# Nanobody mutations against a ribonuclease P protein

The target is the protein component of Caldimicrobium sp. ribonuclease P, the enzyme that trims the 5′ leader from precursor tRNA.

Target sequence: MASNNRLKLKRKEIERLFKEGKKIWLEDILLIIFLPNSLGIRRFAVVASRKVGKALKRNRAKRLLREFFRRNENIFPASADFILVASPKILSFKYSELEEKLKPKLSEEFSNAVP

Starting nanobody: QVQLQESGGGLVQAGGSLRLSCAASGNTDLILDMGWYRQAPGKERELVASILMGRSTIYADSVKGRFTISRDNAKNTVYLQMNSLKPEDTAVYYCAAILLPGYDLDYYDPDQIEYWGQGTQVTVSS

Predicted structure:
């Protein structure tokens, strides 16, 4: 339990990310906010506004964000903290549609392999 | 801990325009969403337009193409430009802000906090 607390972003860390983090929009669907850390790991939190809907819809939005992060984790910068914020538009997608639309944009933002 | 001050409402002829403003003050660093809702007599309050993190917008179908929401991040102010107004747009318009201190996060799921303005009347005469 205590060791798992390093995997969890605390309130002050989330507040710092919101204030100081680099912000990258993937279309108007998903916002990534991030800062480097010194932990050698990726930590992330997911956020869905009440405007996404009631608890069921918010939970679905959060599941889509978690799946997107986990399936594409190697594209995200190593040793960094992330907040993924869902817009209400995310609910228009099945996961496969979401990935097809957003993965190319994610790769463009974080790729080192641009000629 | 956030105060919302609305302005710009009033009486206008059908086809006219109004611009609503909502200035946020206080502990504004954690505002996730700002937007406009309206309530006509005898109806439930409905979303008109909102803007997530200053960028991602949504609109009610009844106002698309006529209303534009925008945000001035430096002033923590959101605007609603209302064009081609119709009598059915008559309502009290409320500014709302949703803050992140109630987390909807993997490790916590506290309620998000909503703040509301007092409302401003918009009346569109035919």
């Amino acid at each position: 339990m205590a060791s798992n607390n390093r995997l969890k972003l605390k309130r002050k860390e989330i507040e710092r990310l919101f204030k100081e983090g680099k912000k990258i929009w993937l279309e108007d669907i998903l916002l990534i906010i991030f800062l480097p850390n010194s932990l050698g790991i990726r930590r992330f939190a997911v956020v869905a506004s009440r405007k996404v809907g009631k608890a069921l819809k918010r939970n679905r939005a959060k599941r889509l964000l978690r799946e997107f992060f986990r399936r594409n984790e190697n594209i995200f910068p190593a040793s960094a903290d992330f907040i993924l914020v869902a817009s209400p538009k995310i609910l228009s997608f099945k996961y496969s549609e979401l990935e097809e639309k957003l993965k190319p944009k994610l790769s463009e933002e974080f790729s080192n392999a641009v000629p | 801990q956030v105060q919302l001050q609305e302005s710009g409402g009033g009486l206008v002829q059908a086809g006219g325009s109004l611009r609503l403003s909502c200035a946020a003050s206080g502990n504004t660093d954690l505002i996730l969403d700002m937007g406009w809702y309206r309530q006509a007599p005898g109806k439930e309050r409905e979303l008109v337009a909102s803007i997530l993190m200053g960028r991602s917008t949504i609109y009610a179908d009844s106002v698309k193409g006529r209303f534009t929401i925008s945000r001035d991040n430096a002033k923590n102010t959101v605007y609603l430009q209302m064009n081609s107004l119709k009598p059915e747009d008559t309502a009290v318009y409320y500014c709302a802000a949703i803050l992140l201190p109630g987390y909807d996060l993997d490790y916590y799921d506290p309620d998000q906090i909503e703040y509301w303005g007092q409302g401003t009347q918009v009346t569109v005469s035919s």

The site combines a hydrophobic surface, including target Phe18, Trp25, Val47 and Val85, with the polar, basic stretch of Ser49, Arg50 and Lys51. Numbering runs sequentially along each chain and follows no antibody scheme. All structures and binding changes here are computed, and none is measured. Each candidate is made from the baseline, the best design so far, and compared with it.

1. If binder aspartate 29 to leucine and proline 110 to leucine go ahead, the baseline is predicted to remain the better binder. Asp29 in CDR1 originally rests against target Lys19, while Pro110 in CDR3 has no steady partner. The mutant cannot be placed reliably, so neither leucine can be singled out.

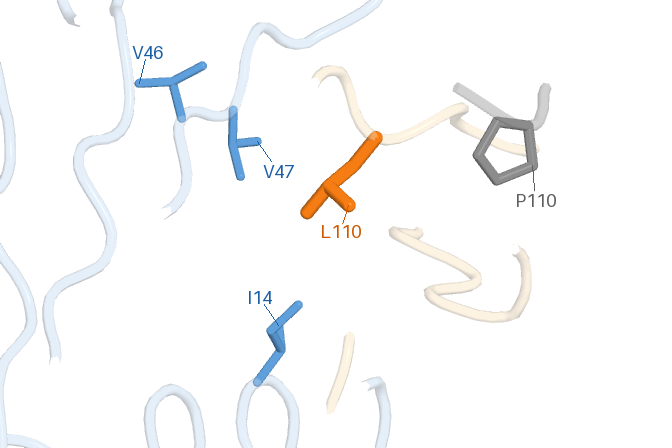
Proline 110 to leucine, overlaid on the baseline pose, with the old side chain gray, the new one orange and target Ile14, Val46 and Val47 blue. Here and below, any dashes link polar atoms that lie close in one sampled model; some don't hold up in repeat predictions, and the text doesn't count them.

2. Mutant: binder aspartate 29 to leucine, aspartate 33 to glutamate and serine 56 to valine; predicted classification: affinity-reducing. In the baseline, Asp33 hydrogen-bonds to target Ser49, and Ser56 touches target Trp25 and bonds to the backbone of target Asp28. The new contacts are uncertain. Removing the acid beside target Lys19 is a possible cost shared with candidate 1.

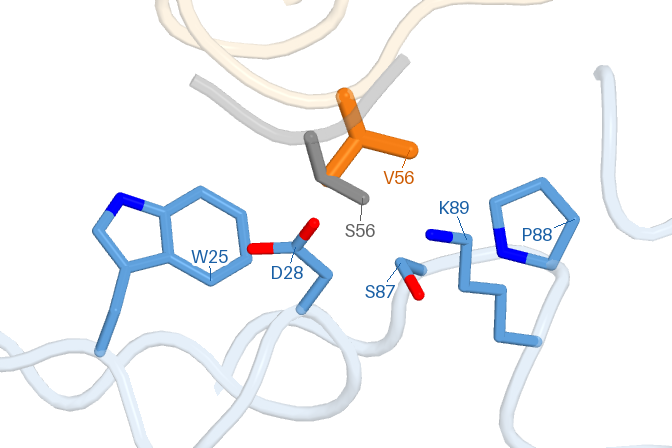
Serine 56 to valine, with target Trp25, Asp28 and Ser87.

3. The binder mutations leucine 30 to isoleucine, leucine 52 to arginine and aspartate 104 to isoleucine severely compromise predicted affinity. Beforehand, Leu30 meets target Glu15, Leu52 in CDR2 nestles against target Trp25, Val85 and Ser87, and Asp104 has no stable contact. No dependable pose emerges, but a charged arginine plausibly suits the largely nonpolar surroundings of position 52 poorly.

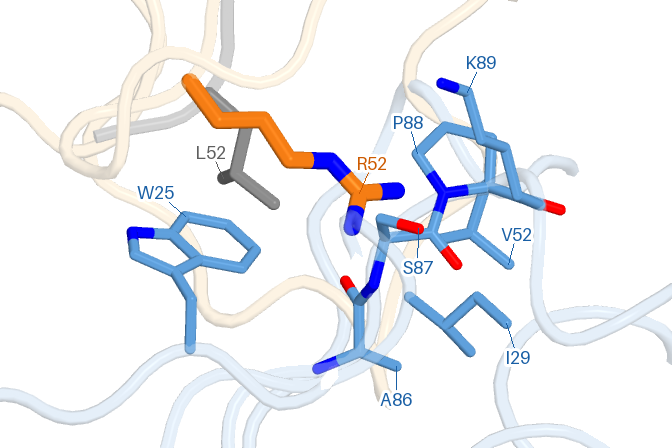
Leucine 52 to arginine, overlaid on the baseline pose, with target Trp25, Ser87 and Pro88.

4. Basically, changing binder leucine 52 to isoleucine, tyrosine 107 to valine and aspartate 109 to glycine pushes predicted binding downward. Baseline Tyr107 only grazes target Leu7, Leu9 and Phe44, whereas Asp109 forms a salt bridge with target Lys62. Glycine cannot keep that bridge, and isoleucine may fit differently against target Trp25, though the mutant's placement is unresolved.

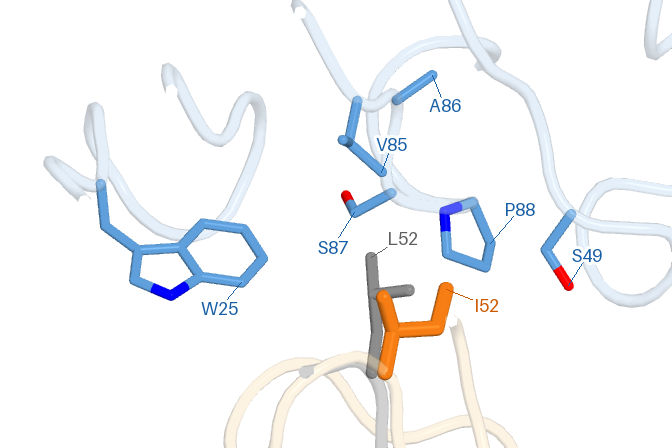
Leucine 52 to isoleucine, with target Trp25, Val85 and Ser87.

5. If binder leucine 100 to asparagine and proline 101 to alanine go ahead, the baseline is expected to keep its advantage. In CDR3, Leu100 lies against target Phe18 and Val47, and Pro101 brushes target Arg11. With no trustworthy mutant pose, a polar amide facing hydrophobic side chains is only a likely explanation.

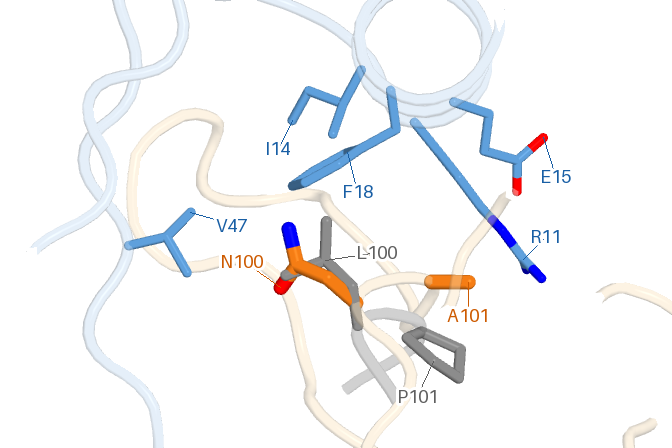
Leucine 100 to asparagine and proline 101 to alanine, with target Arg11, Phe18 and Val47.

6. Mutant: binder threonine 57 to valine and aspartate 111 to glycine; predicted classification: affinity-reducing. Thr57 has no consistent target contact, and Asp111 only skims target Arg50. The mutant's position is uncertain, and these sparse contacts do not explain the loss.

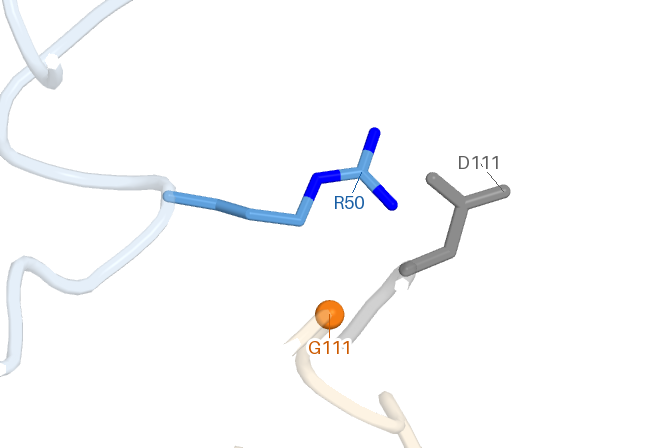
Aspartate 111 to glycine, with target Arg50.

7. The binder mutations serine 56 to asparagine, tyrosine 107 to leucine and tyrosine 108 to aspartate compromise modelled affinity. Of the original residues, only Ser56 engages steadily, at target Trp25 and Asp28. Losing both aromatic rings might alter the shape of CDR3, but there is no reliable complex to check this against.

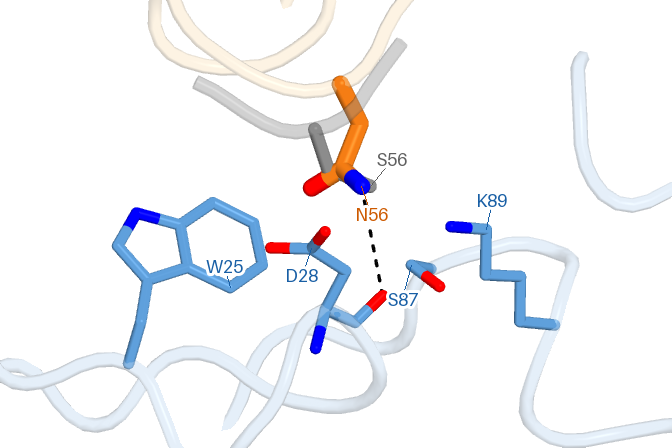
Serine 56 to asparagine, with target Trp25, Asp28 and Ser87.

8. Basically, changing binder aspartate 33 to glutamate, serine 56 to valine and leucine 105 to glycine pushes predicted binding sharply upward. The longer Glu33 keeps the hydrogen bond to target Ser49, presses against that residue and also bonds to the backbone of target Arg50. Val56 gives up serine's hydrogen bond and packs against target Trp25, Asp28 and Ser87, while Gly105 loses leucine's contact with target Ile14. The pose shifts, bringing binder Leu30 onto target Lys19 and taking binder Leu32 off target Val47 and Ser49. Glu33 and Val56 also appear in candidate 2, so the difference lies in keeping Asp29, adding Gly105, or both. All three mutations enter the baseline.

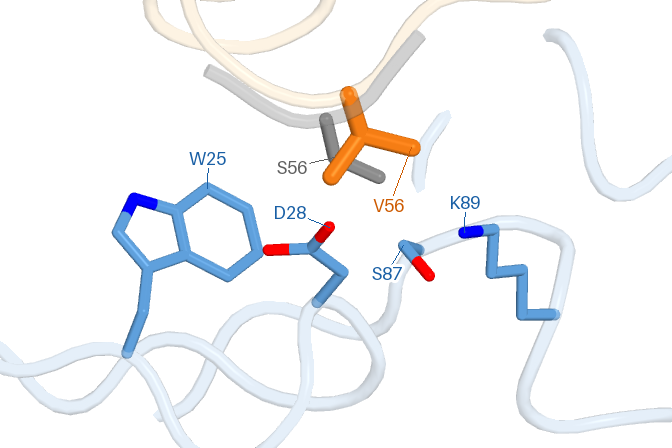
Serine 56 to valine, with target Trp25, Asp28, Ser87 and Lys89.

9. If binder leucine 32 to isoleucine and isoleucine 58 to leucine go ahead, the new baseline is predicted to stay the better binder. Position 32 keeps its contact with target Phe18. Position 58 keeps target Lys51 but loses Pro88, and binder Glu33 no longer packs against target Ser49. Both swaps preserve size, which suggests that branching matters at one or both positions.

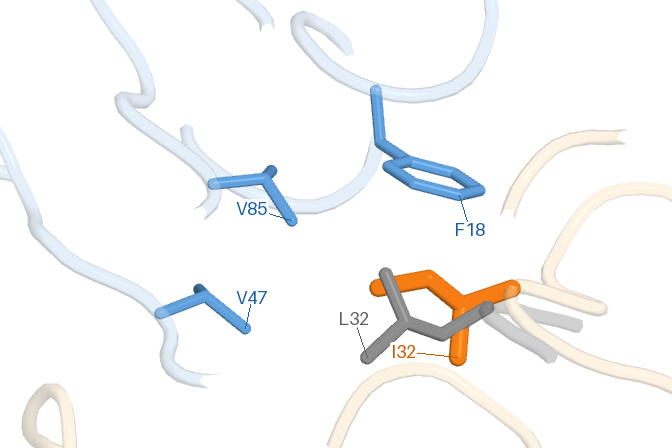
Leucine 32 to isoleucine, with target Phe18, Val47 and Val85.

10. Mutant: binder isoleucine 98 to leucine and aspartate 111 to arginine; predicted classification: roughly affinity-neutral. Position 98 moves from target Arg50 to Lys51, and position 111 has no steady partner with either charge. Binder Leu32 regains target Ser49, while binder Leu52 loses target Ser49 and Val85. Gains and losses may cancel, and neither mutation is kept.

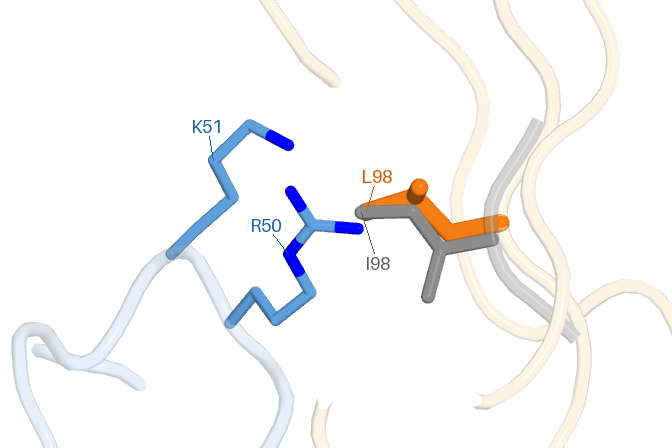
Isoleucine 98 to leucine, with target Arg50 and Lys51.

11. The binder mutations leucine 30 to glycine and valine 56 to tyrosine greatly compromise predicted affinity. Glycine removes the side chain lying against target Glu15 and Lys19, and tyrosine may be too bulky for valine's place by target Trp25, Asp28 and Ser87. Both readings are tentative because the mutant finds no convincing pose.

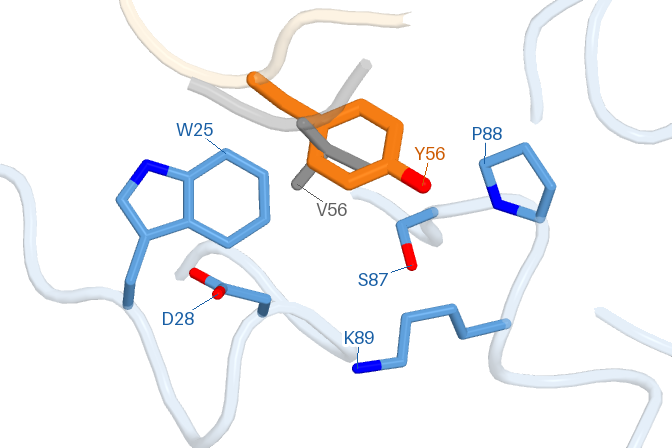
Valine 56 to tyrosine, with target Trp25, Asp28 and Ser87.

12. Basically, changing binder isoleucine 31 to leucine, tyrosine 103 to phenylalanine and glutamate 114 to aspartate pushes computed binding steeply downward. Position 31 still grazes target Phe18, and position 114 retains its salt bridge to target Arg50. Phe103, however, leaves target Ile14 and only brushes Arg11. Binder Glu33 also loses its bond to the target Arg50 backbone, so these conservative swaps appear to disturb the wider interface.

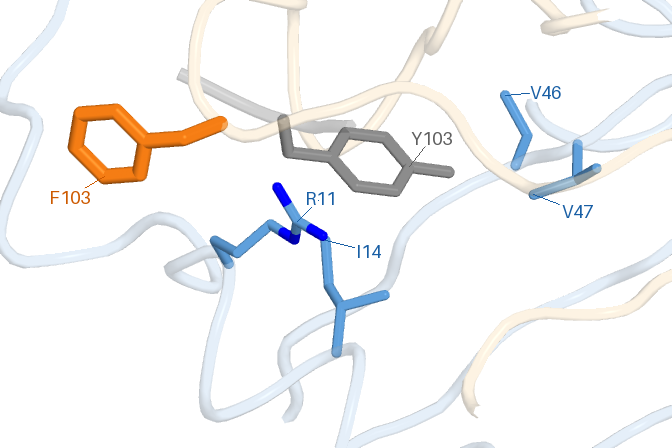
Tyrosine 103 to phenylalanine, with target Arg11 and Ile14.

13. If binder proline 101 to arginine and proline 110 to leucine go ahead, the baseline is predicted to be outperformed. Neither proline has a steady target contact, nor does Arg101. In a shifted pose, Leu110 settles among target Ile14, Ala45, Val47 and Ile83 and forms a backbone-to-backbone hydrogen bond with target Val46. Binder Tyr103 gains a bond to the target Leu9 backbone. Leucine offers nonpolar reach and the backbone NH that proline lacks, which plausibly suits this strand. Yet Leu110 also appears in candidate 1, so any benefit seems to depend on the accompanying residues. Both mutations enter the baseline.

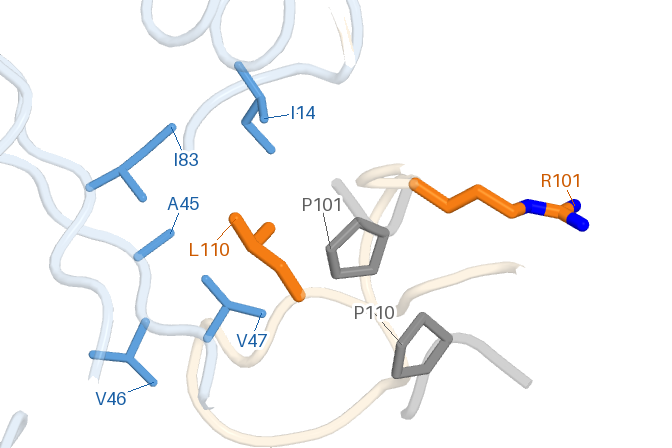
Proline 110 to leucine and proline 101 to arginine, with the old binder overlaid on the new pose beside target Ile14, Ala45, Val46, Val47 and Ile83.

14. Mutant: binder tyrosine 103 to arginine, tyrosine 108 to arginine and glutamine 112 to isoleucine; predicted classification: strongly affinity-reducing. Position 103 loses its hold on target Leu9 and Ile14. Position 108, which in this baseline lies against target Leu7 and Lys8 and pairs with the Val46 backbone, is left with glancing contacts. Ile112 touches target Arg50 and Arg58 but lacks glutamine's hydrogen bonds to target Ala48 and Arg50. Added positive charge near a basic surface may compound these losses.

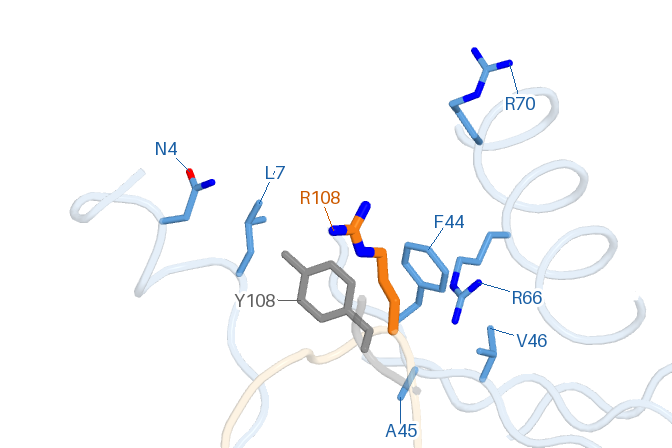
Tyrosine 108 to arginine, with target Leu7, Phe44, Val46 and Arg66.

15. The binder mutations leucine 30 to proline, glutamate 33 to isoleucine and leucine 100 to valine heavily compromise expected affinity. Isoleucine cannot reproduce glutamate's side-chain hydrogen bonding or its salt bridge to target Lys51. Proline may distort CDR1 beside target Glu15 and Lys19, and valine may fall short of target Phe18. The modelled complex is too uncertain to confirm these effects.

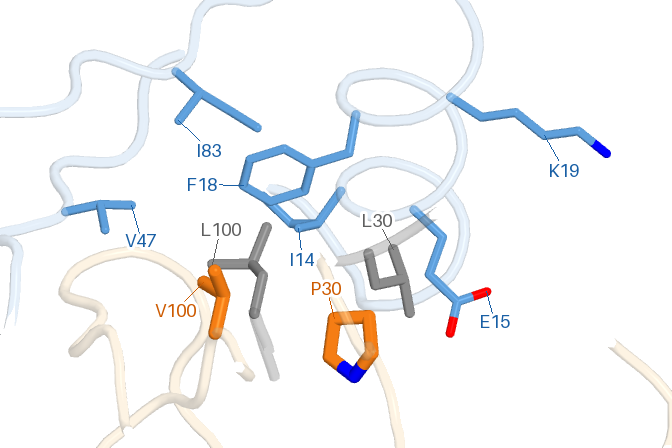
Leucine 100 to valine and leucine 30 to proline, with target Glu15, Phe18 and Lys19.

16. Basically, changing binder aspartate 29 to phenylalanine and methionine 53 to isoleucine pushes predicted binding far downward. Phe29 keeps target Lys19 and adds Glu15, but carries no charge to complement the lysine. Ile53 retains target Phe18 and Leu31 while losing Lys23 and Trp25, probably for lack of methionine's reach. Either mutation could account for the drop.

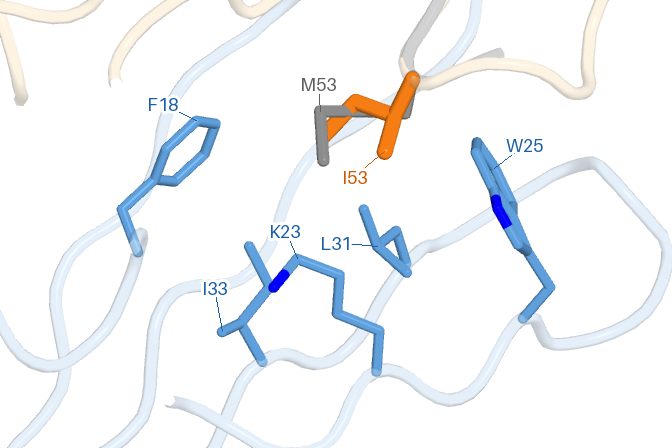
Methionine 53 to isoleucine, with target Phe18, Lys23, Trp25 and Leu31.

The best design overall is candidate 13, predicted to bind far better than the start. It carries aspartate 33 to glutamate, serine 56 to valine, proline 101 to arginine, leucine 105 to glycine and proline 110 to leucine.

Final nanobody: QVQLQESGGGLVQAGGSLRLSCAASGNTDLILEMGWYRQAPGKERELVASILMGRVTIYADSVKGRFTISRDNAKNTVYLQMNSLKPEDTAVYYCAAILLRGYDGDYYDLDQIEYWGQGTQVTVSS

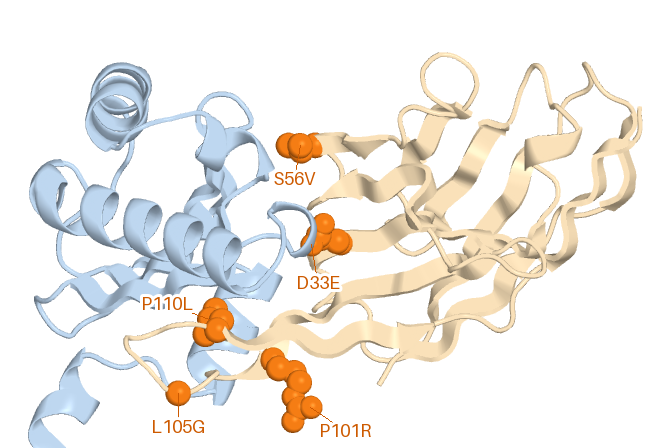
The final complex, with the target pale blue, the binder pale orange and side chains that differ from the start as orange spheres.

The predictions favor a binder that covers the target's hydrophobic surface with closely fitting nonpolar side chains. Binder Leu32, Met53 and Leu100 gather at target Phe18, binder Leu52 and Val56 at target Trp25, and binder Leu110 at target Ile14, Val47 and Ile83. They also favor acids facing the basic residues: binder Asp29 by target Lys19, Glu33 by target Lys51, Asp109 by target Lys62 and Arg66, and Glu114 by target Arg50. In CDR3, Tyr103, Tyr108, Leu110 and Gln112 add hydrogen bonds to the target backbone.

Predicted binding suffers in candidates that remove the acid at binder position 29, 33 or 109, put polar groups at 52 or 100, replace Leu30 or Met53, place a large ring at 56, or replace the tyrosines at 103 and 108. Because every candidate combines mutations, these preferences are best supported as a set, and the contribution of any single residue remains an inference.